Antibody Fv mutants against an anti-sigma factor antagonist

Target, an anti-sigma factor antagonist from unclassified Actinomycetota: MVMTLALAVDQTRSPTVLSVGGELDLNTAPELLEALTRLIDAGLRTVIVDLAGVGFCDSSGLSVLVRMRNRLDELGGELTMAGATPIVARVLEVSGLTEVFSIYPSVDEARAALDGPNGLDGPNGPSGLDGSAAGLPDDGRGPGTRLVE

Starting Fv, with heavy chain (HC) and light chain (LC) each numbered sequentially: VH: EVQLQESGPSLVKPSQTLSLTCSVTGDSKKNQFWSWIRKFPGNKLEYMGYILNVGLTIYHPSLKSRISITRDTSKNQYYLQLNSVTTEDTATYYCASDLLDVWGAGTTVTVSS VL: DIVLTQSPATLSVTPGDSVSLSCRASQSVSTELHWYQQKSHESPRLLIKYASESASGIPSRFSGSGSGTDFTLSINSVETEDFGMYFCQQDFSFPYTFGGGTKLEIK

A model of the two together, with the target as the first chain:
């Protein structure tokens, strides 16, 4: 029996979103690893992983996420998670990984946090850059768990 | 800039438990994975398993019934226990950080009566 | 388990020669293939990570290539300090595995 993940990459907006669906375990973890590796090899440095379709995640899946976060961090980038289901959110909490990852309730909230509070990197694109919001950007972290390592 | 050093007995009798310590010094704030690897006579390497800083472990399936990897955060030490050893467990044991970019010096363990 | 087969088992060369060491995986490991050197009485040292990226402090004469199942470590103009064992290792799929090694020795 072959188990596979449903993987979709959305690059229509920055930062890139990798949507993951299915069960993330020993058998499927290599598929996630390969997908994230391909994004890194393509030069991407900020990636949102959308977990909304993930119904199960074990130690093997969590290890890939930590590993890829560490790789992105070494490259000066960031791996952010969003949309964890209640089951996956509990696994992250029990495992202590809510202190390791930047985790947001939704992709939209993750995007807002990574764009900064004034939209410096936001959807306004290059053509709209002179329209930045009043006030200075802060640290840009939204609600949710902060990465502490 | 992290350094690792293995310690423990060099001789263990069959059926006993092998217990090894990996002591970590230097700045280890960035390191998340702590692995145990062994090298058998004849230069064959085996990846035994690892522990994450948060305590998650992954073990080689062939060792899963006998292996335990643990951490004492107050001492910055990582431990390997391998139960019910046989002469086939004779090897040089290494600990390594992250994805094997920093290795300890290794400690040779002989299992013999 | 993914088997990594290294060839040749032993490679005898004269300093100054350029050589290639092969590592073949029994199934795809993408680019999650790493190369280590182990000289006599030393711990393994990471040379190449992710198939082709040089590790910190590694001389430029070492380079790696490949993806999927076929990987090569190249040493351009072998130096006397390069003699020893070379291992490939995959961390694509658990259990992670090592190749059997290639011994690089003086002719």
């Amino acid at each position: 029996m072959v188990m596979t993940l449903a993987l979709a990459v959305d690059q229509t907006r920055s930062p890139t979103v990798l949507s993951v669906g299915g069960e993330l375990d020993l058998n499927t973890a290599p598929e996630l690893l390969e997908a994230l590796t391909r994004l890194i090899d393509a030069g991407l440095r900020t990636v949102i992983v959308d977990l909304a379709g993930v119904g199960f995640c074990d130690s093997s899946g969590l290890s890939v996420l930590v590993r890829m976060r560490n790789r992105l961090d070494e490259l000066g980038g960031e791996l952010t998670m969003a949309g964890a289901t209640p089951i996956v959110a509990r696994v992250l909490e029990v495992s202590g990984l809510t202190e390791v990852f930047s985790i947001y309730p939704s992709v939209d909230e993750a995007r807002a946090a990574l764009d900064g509070p004034n939209g410096l990197d936001g959807p306004n694109g290059p053509s709209g850059l002179d329209g930045s919001a009043a006030g200075l950007p802060d640290d840009g972290r939204g609600p949710g768990t902060r990465l502490v390592e | 800039e992290v350094q690792l050093q293995e310690s423990g007995p060099s001789l263990v009798k069959p059926s006993q438990t092998l217990s090894l310590t990996c002591s970590v010094t230097g700045d280890s704030k960035k390191n998340q994975f702590w692995s145990w690897i062994r090298k058998f006579p004849g230069n064959k390497l085996e990846y035994m398993g690892y522990i994450l800083n948060v305590g998650l472990t992954i073990y080689h399936p062939s060792l899963k019934s006998r292996i335990s990897i643990t951490r004492d955060t107050s001492k910055n030490q990582y431990y390997l226990q391998l139960n019910s050893v046989t002469t086939e467990d004779t090897a040089t044991y290494y600990c390594a950080s992250d994805l094997l970019d920093v290795w300890g010096a290794g400690t040779t363990v002989t299992v013999s009566s | 388990d993914i088997v990594l087969t290294q060839s040749p088992a032993t490679l005898s060369v004269t300093p100054g020669d350029s050589v290639s060491l092969s590592c073949r995986a029994s199934q795809s490991v993408s680019t999650e293939l790493h190369w280590y050197q182990q000289k006599s009485h030393e711990s393994p040292r990471l040379l190449i990570k992710y198939a082709s990226e040089s590790a910190s402090g590694i001389p430029s004469r070492f380079s790696g290539s490949g993806s999927g199942t076929d990987f090569t470590l190249s040493i351009n103009s072998v130096e006397t300090e390069d003699f020893g064992m070379y291992f490939c290792q995959q961390d694509f799929s658990f259990p992670y595995t090592f190749g059997g090694g290639t011994k690089l020795e003086i002719k």

All structures and outcomes here are computed predictions, and none has been tested experimentally.

1. The starting design is mutated from HC Asn53 to Arg and HC Asp101 to His, neither original residue having a steady target contact. Predicted affinity increases, and this mutant becomes the working design. Arg53 also makes no lasting contact, while His101 grazes target Glu74. Removing an acid near that glutamate may help, but the contacts explain little.

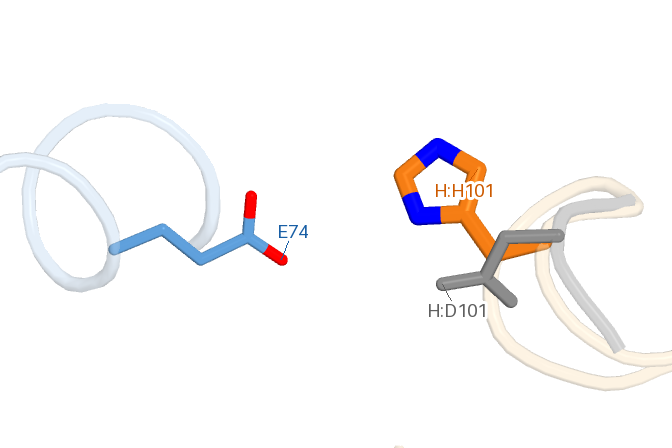
HC Asp101 to His beside target Glu74, with the old side chain gray, the new one orange and target residues blue. Each close-up shows one of several predicted models, with close polar atoms joined by dashes; some don't hold up in repeat predictions, and the text doesn't count them.

2. HC Phe33, which lies against target Ser63, Val66 and Arg67, becomes Met, and LC Ser30, against target Glu34, becomes Tyr. The pair is predicted to be tolerated, without gain, and is not kept. Tyr30 extends to target Thr37 and Arg38 and hydrogen-bonds to Asp41. However, Met33 retains only Arg67, and LC Glu32 loses its salt bridges, so gains and losses may cancel.

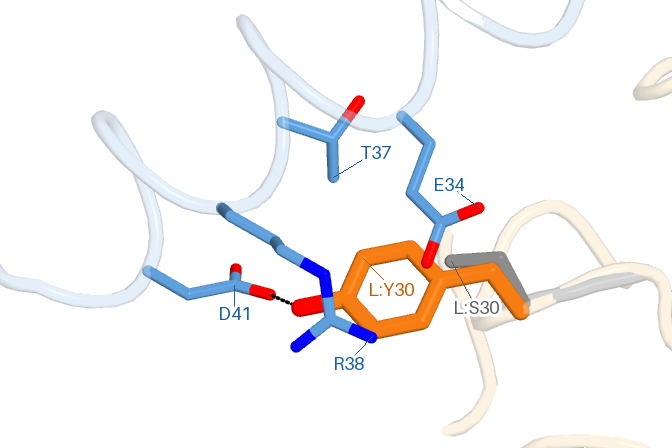
LC Ser30 to Tyr, with target Glu34, Thr37, Arg38 and Asp41.

3. LC Asp91, which holds target Arg67 through packing, a salt bridge and a backbone hydrogen bond, becomes Trp. Computed binding goes down, and Asp stays. Trp91 keeps the packing and backbone bond but not the salt bridge, and HC Leu99 loses contact with Arg67. A bulky, neutral ring probably suits the arginine's surroundings poorly.

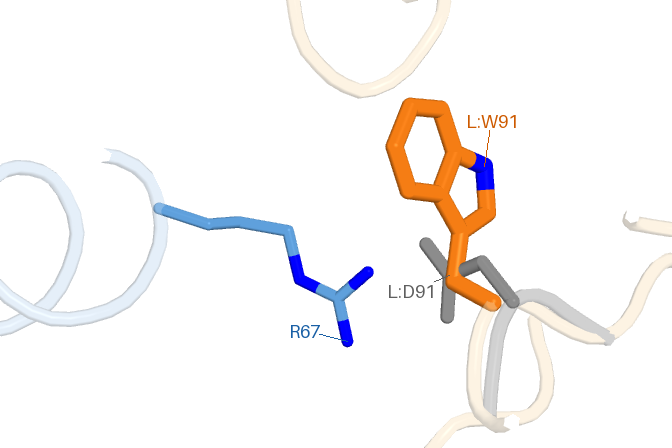
LC Asp91 to Trp, with target Arg67.

4. The mutations are HC Lys30 to Asp, at a position without steady contact, and LC Tyr96 to Ile, replacing a hydrogen-bond partner of target Arg67. The mutant is expected to be a weaker binder and is dropped. Neither new residue engages the target consistently. Losing the ring beside Arg67 is a plausible cause, although the HC charge reversal could contribute.

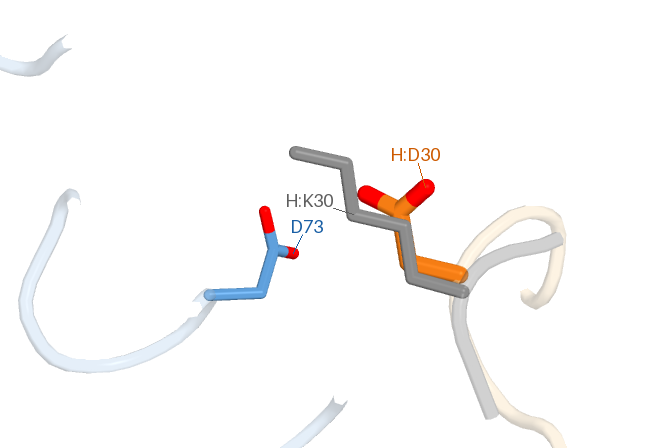
HC Lys30 to Asp, with target Asp73.

5. HC Phe33, against target Ser63, Val66 and Arg67, becomes Asn, and LC Tyr50, against target Arg71, becomes Asp. By the model, this mutant is far less likely to bind, and it is discarded. It cannot be placed reliably on the target, so its contacts are unknown. Trading both aromatic rings for small polar groups probably removes too much packing surface.

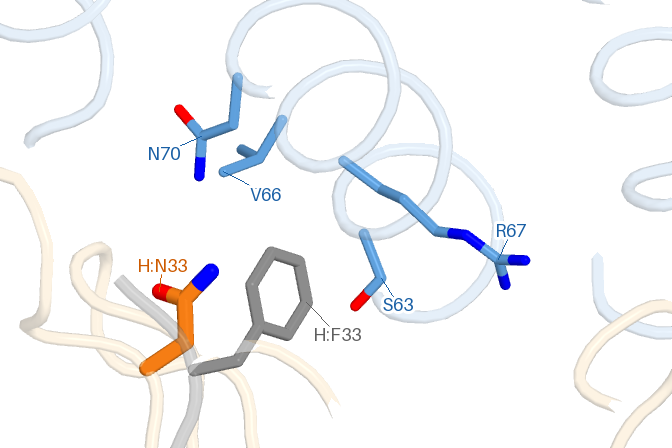
HC Phe33 to Asn, overlaid on the earlier pose, with target Ser63, Val66, Arg67 and Asn70.

6. LC Asp91, the salt-bridge partner of target Arg67, is lengthened to Glu. Predicted affinity is essentially unchanged, and Asp is retained. Glu91 preserves only the backbone hydrogen bond. The salt bridge itself therefore seems dispensable, and the penalty for Trp more likely reflects its bulk or the loss of nearby negative charge.

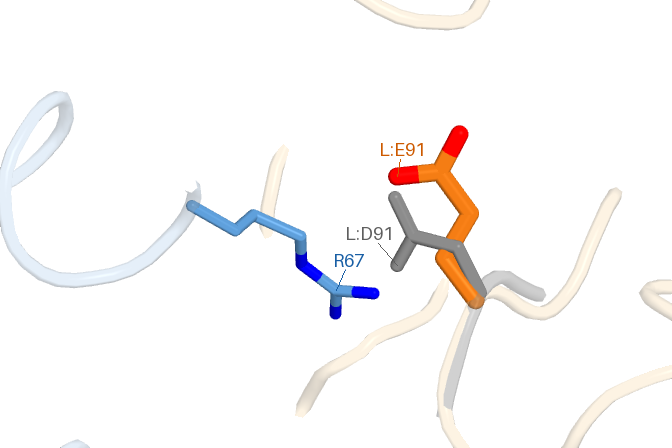
LC Asp91 to Glu, with target Arg67.

7. HC Leu56, contacting target Leu62 and Ser95, becomes Ile, and LC Phe94, contacting target Leu26, becomes Leu. The pair is predicted to be advantageous and enters the working design. Ile56 meets target Ser59, Leu62 and Leu97, while Leu94 keeps Leu26. Elsewhere, HC Ile58 reaches target Ser63, LC Thr31 hydrogen-bonds to target Asp41, and LC Lys49 pairs with target Glu74. A better hydrophobic fit is plausible, though neither mutation is tested alone.

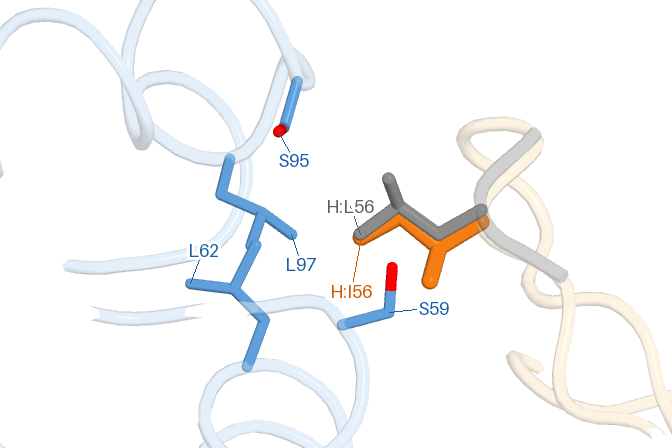
HC Leu56 to Ile, with target Ser59, Leu62, Ser95 and Leu97.

8. LC Thr31, hydrogen-bonded to target Asp41, becomes Tyr, and LC Phe92, resting on target Pro30 and Glu34, becomes Arg. Predicted affinity decreases, so neither is adopted. Tyr31 exchanges its hydrogen bond for packing against target Thr37. Arg92 keeps Pro30 and forms a salt bridge with Glu34, but LC Glu32 loses its bridge to target Arg71. The new, probably exposed ion pair apparently does not repay the disruption.

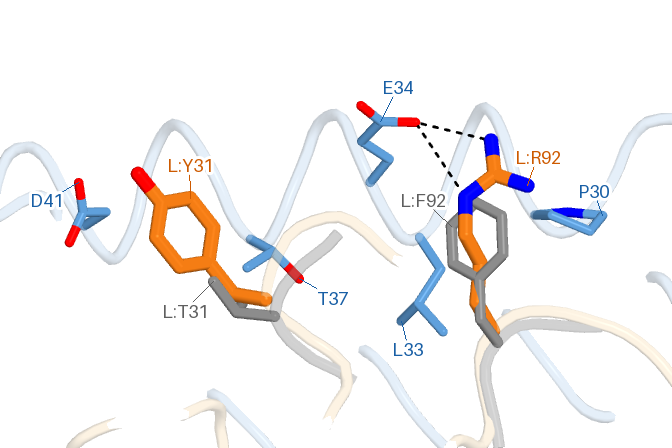
LC Phe92 to Arg and LC Thr31 to Tyr, with target Pro30, Leu33, Glu34, Thr37 and Asp41.

9. HC Lys30, which has no steady target contact, becomes Tyr. Computed binding stays about level, and the working design stands. The ring only brushes target Asn70, suggesting a peripheral position that does not need its positive charge.

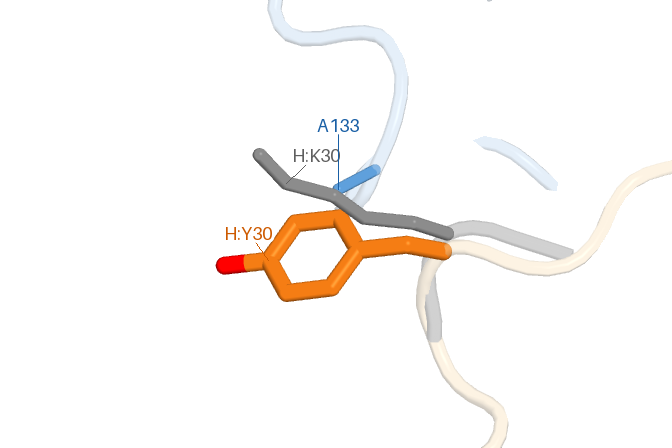
HC Lys30 to Tyr, with the old binder overlaid on the new pose and target Ala133 drawn.

10. HC Val54, against target Leu97, becomes Ser, and HC Thr57, in marginal contact with target Ser59, becomes Ile. The pair is predicted to be damaging and is set aside. Ile57 remains marginal, while Ser54 only skims target Ser95 and Leu97. A small polar side chain probably covers the leucine less well than valine does.

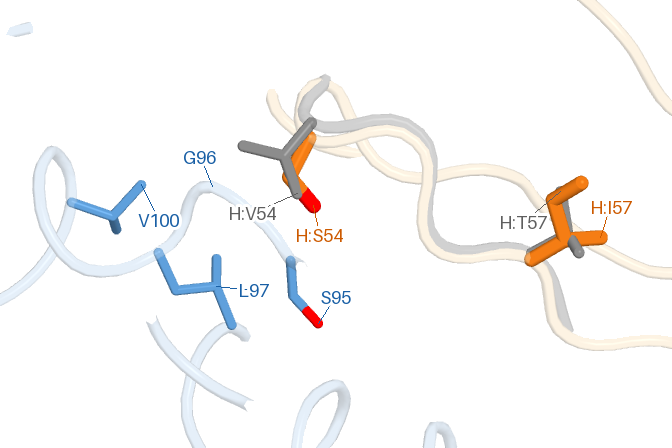
HC Val54 to Ser and HC Thr57 to Ile, with target Ser95, Gly96, Leu97 and Val100.

11. The same residues, beside target Leu97 and Ser59, are mutated differently: HC Val54 to Phe and HC Thr57 to Ala. Computed binding goes down sharply, and both originals stay. Phe54 leaves Leu97 for target Gly96 and Val100, and Ala57 has no steady contact. Position 54 may need a close size match, although losing Thr57 could matter in both mutants.

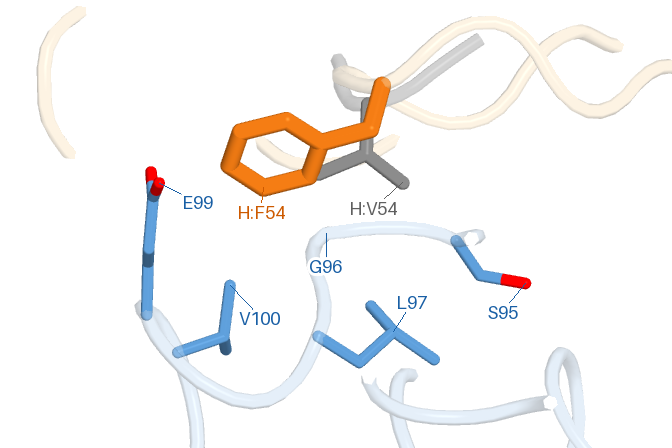
HC Val54 to Phe, with target Ser95, Gly96, Leu97, Glu99 and Val100.

12. LC Phe92, on target Pro30 and Glu34, becomes Thr, and LC Tyr96, hydrogen-bonded to target Arg67, becomes Phe. These mutations are predicted to be tolerated but bring no gain and are not carried forward. Thr92 contacts target Leu33 while LC Ser93 takes over Pro30, which may compensate for the lost ring. Phe96 hardly reaches Arg67, so the tyrosine's hydrogen bond appears nonessential.

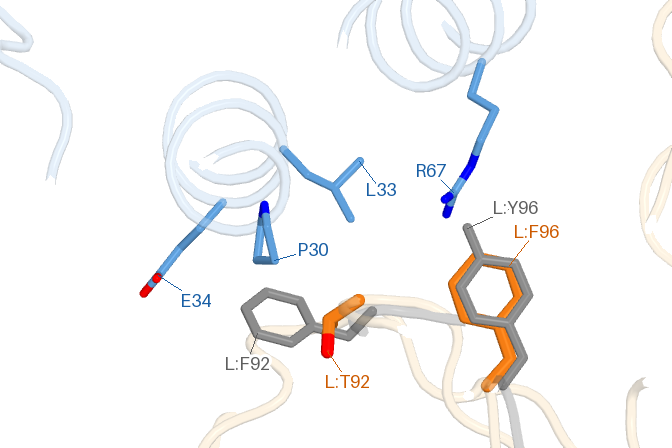
LC Phe92 to Thr and LC Tyr96 to Phe, with target Pro30, Leu33, Glu34 and Arg67.

13. HC Leu52, against target Val66, becomes Ile, and LC Tyr96, bonded to target Arg67, becomes Trp. A weaker binder is expected, and the working design is unchanged. Ile52 adds target Ser63, Trp96 packs against Arg67 without hydrogen bonding, and LC Thr31 loses target Asp41. Position 96 may prefer a single ring to either Ile or Trp, but each was tried alongside another mutation.

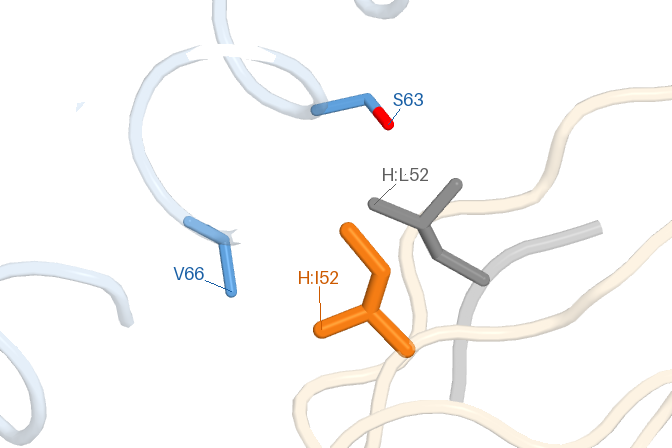
HC Leu52 to Ile, with target Ser63 and Val66.

14. LC Ser30, touching target Glu34, becomes Arg, and LC Thr31, hydrogen-bonded to target Asp41, becomes Ser. Predicted affinity decreases steeply, and the mutant is dropped. Ser31 keeps the hydrogen bond. Arg30 forms a salt bridge with Glu34 but also approaches target Arg38. Since Tyr was accommodated here, repulsion is a likelier cause than size, though it may not explain so large a loss.

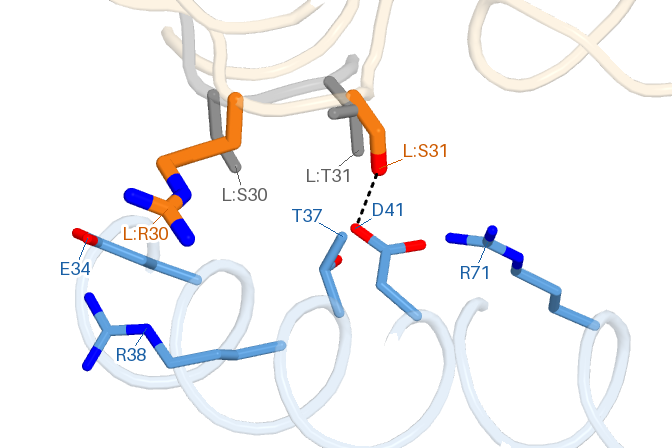
LC Ser30 to Arg and LC Thr31 to Ser, with target Glu34, Thr37, Arg38, Asp41 and Arg71.

15. LC Glu32, which contacts target Leu33, hydrogen-bonds to Thr37 and forms salt bridges with Arg67 and Arg71, becomes Tyr. The mutant is expected to be a stronger binder and becomes the working design. Tyr32 gives up the salt bridges, keeps Leu33 and Thr37, and adds a hydrogen bond to the Leu33 backbone. LC Phe92 also reaches Leu33, and HC Leu52 and Ile58 gain contacts, while LC Thr31 and Leu94 lose theirs. A ring anchored to the target helix probably outweighs ion pairs that cost desolvation.

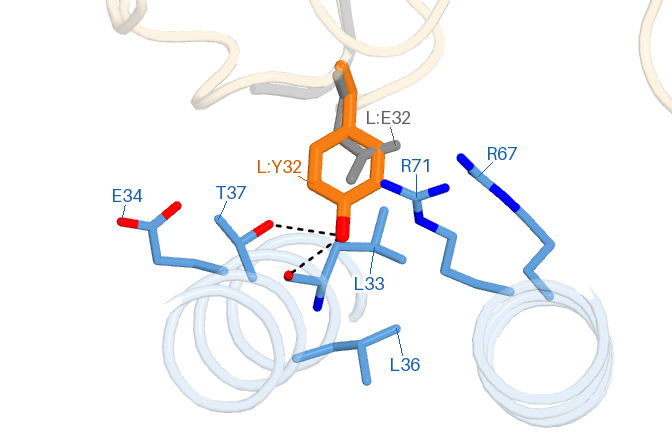
LC Glu32 to Tyr, with target Leu33, Glu34, Leu36, Thr37, Arg67 and Arg71.

16. HC Val54, against target Leu97, becomes Ile, and LC Tyr50, against target Arg71, becomes Lys. The pair is predicted to be severely damaging and is not kept. No dependable pose emerges to show contacts. Lys50 could repel Arg71, but Asp here also accompanied a large loss, so the missing ring may matter more. Ile54 could contribute too.

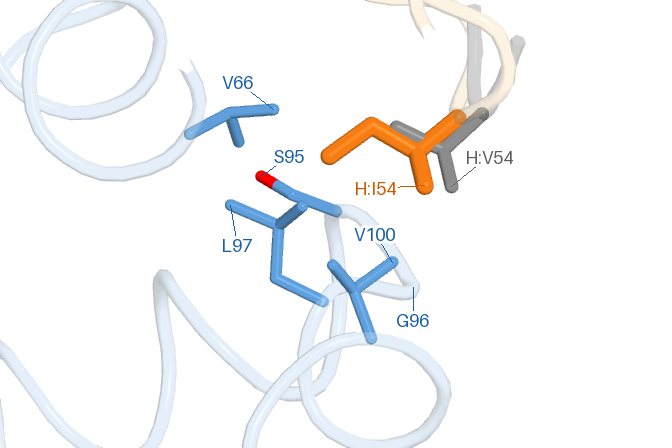
HC Val54 to Ile, overlaid on the earlier pose, with target Val66, Ser95, Gly96, Leu97 and Val100.

Mutant 15 is the best overall, with a confidently modelled interface and much higher predicted affinity than the start. It carries HC Asn53 to Arg, HC Leu56 to Ile, HC Asp101 to His, LC Glu32 to Tyr and LC Phe94 to Leu.

Final sequence: VH: EVQLQESGPSLVKPSQTLSLTCSVTGDSKKNQFWSWIRKFPGNKLEYMGYILRVGITIYHPSLKSRISITRDTSKNQYYLQLNSVTTEDTATYYCASDLLHVWGAGTTVTVSS VL: DIVLTQSPATLSVTPGDSVSLSCRASQSVSTYLHWYQQKSHESPRLLIKYASESASGIPSRFSGSGSGTDFTLSINSVETEDFGMYFCQQDFSLPYTFGGGTKLEIK

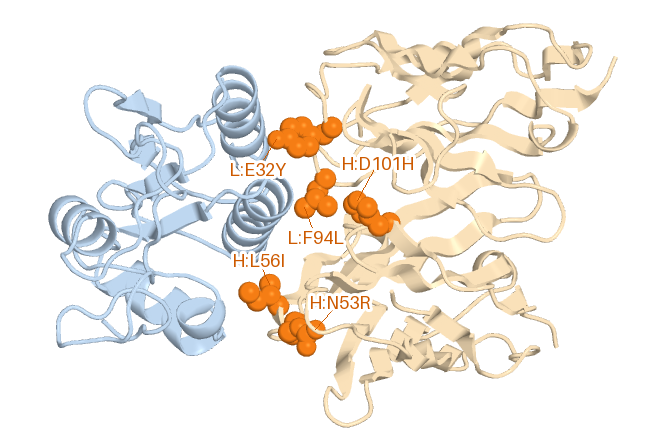
The final complex, with the target pale blue, the binder pale orange and the mutated side chains as orange spheres.

The predictions favor aliphatic side chains at HC Leu52, Val54, Ile56 and Ile58, covering target Ser59, Leu62, Ser63, Val66 and Leu97, with HC Tyr50 hydrogen-bonding to Ser63. Around target Arg67, they favor a large nonpolar residue at HC 33 (Phe or Met), an acid at LC 91, and Tyr or Phe at LC 96. Target Arg71 is met by LC Tyr50 and Glu53. Tyr at LC 32, bonded to target Leu33 and Thr37, is the only gain traced to a single mutation.

The predictions disfavor Trp at LC 91. On evidence from paired mutations, they also disfavor replacing HC Val54, putting charges in place of LC Tyr50, and placing Arg at LC 30 or 92. Overall, well-fitted packing and hydrogen bonds appear to serve this target better than added salt bridges.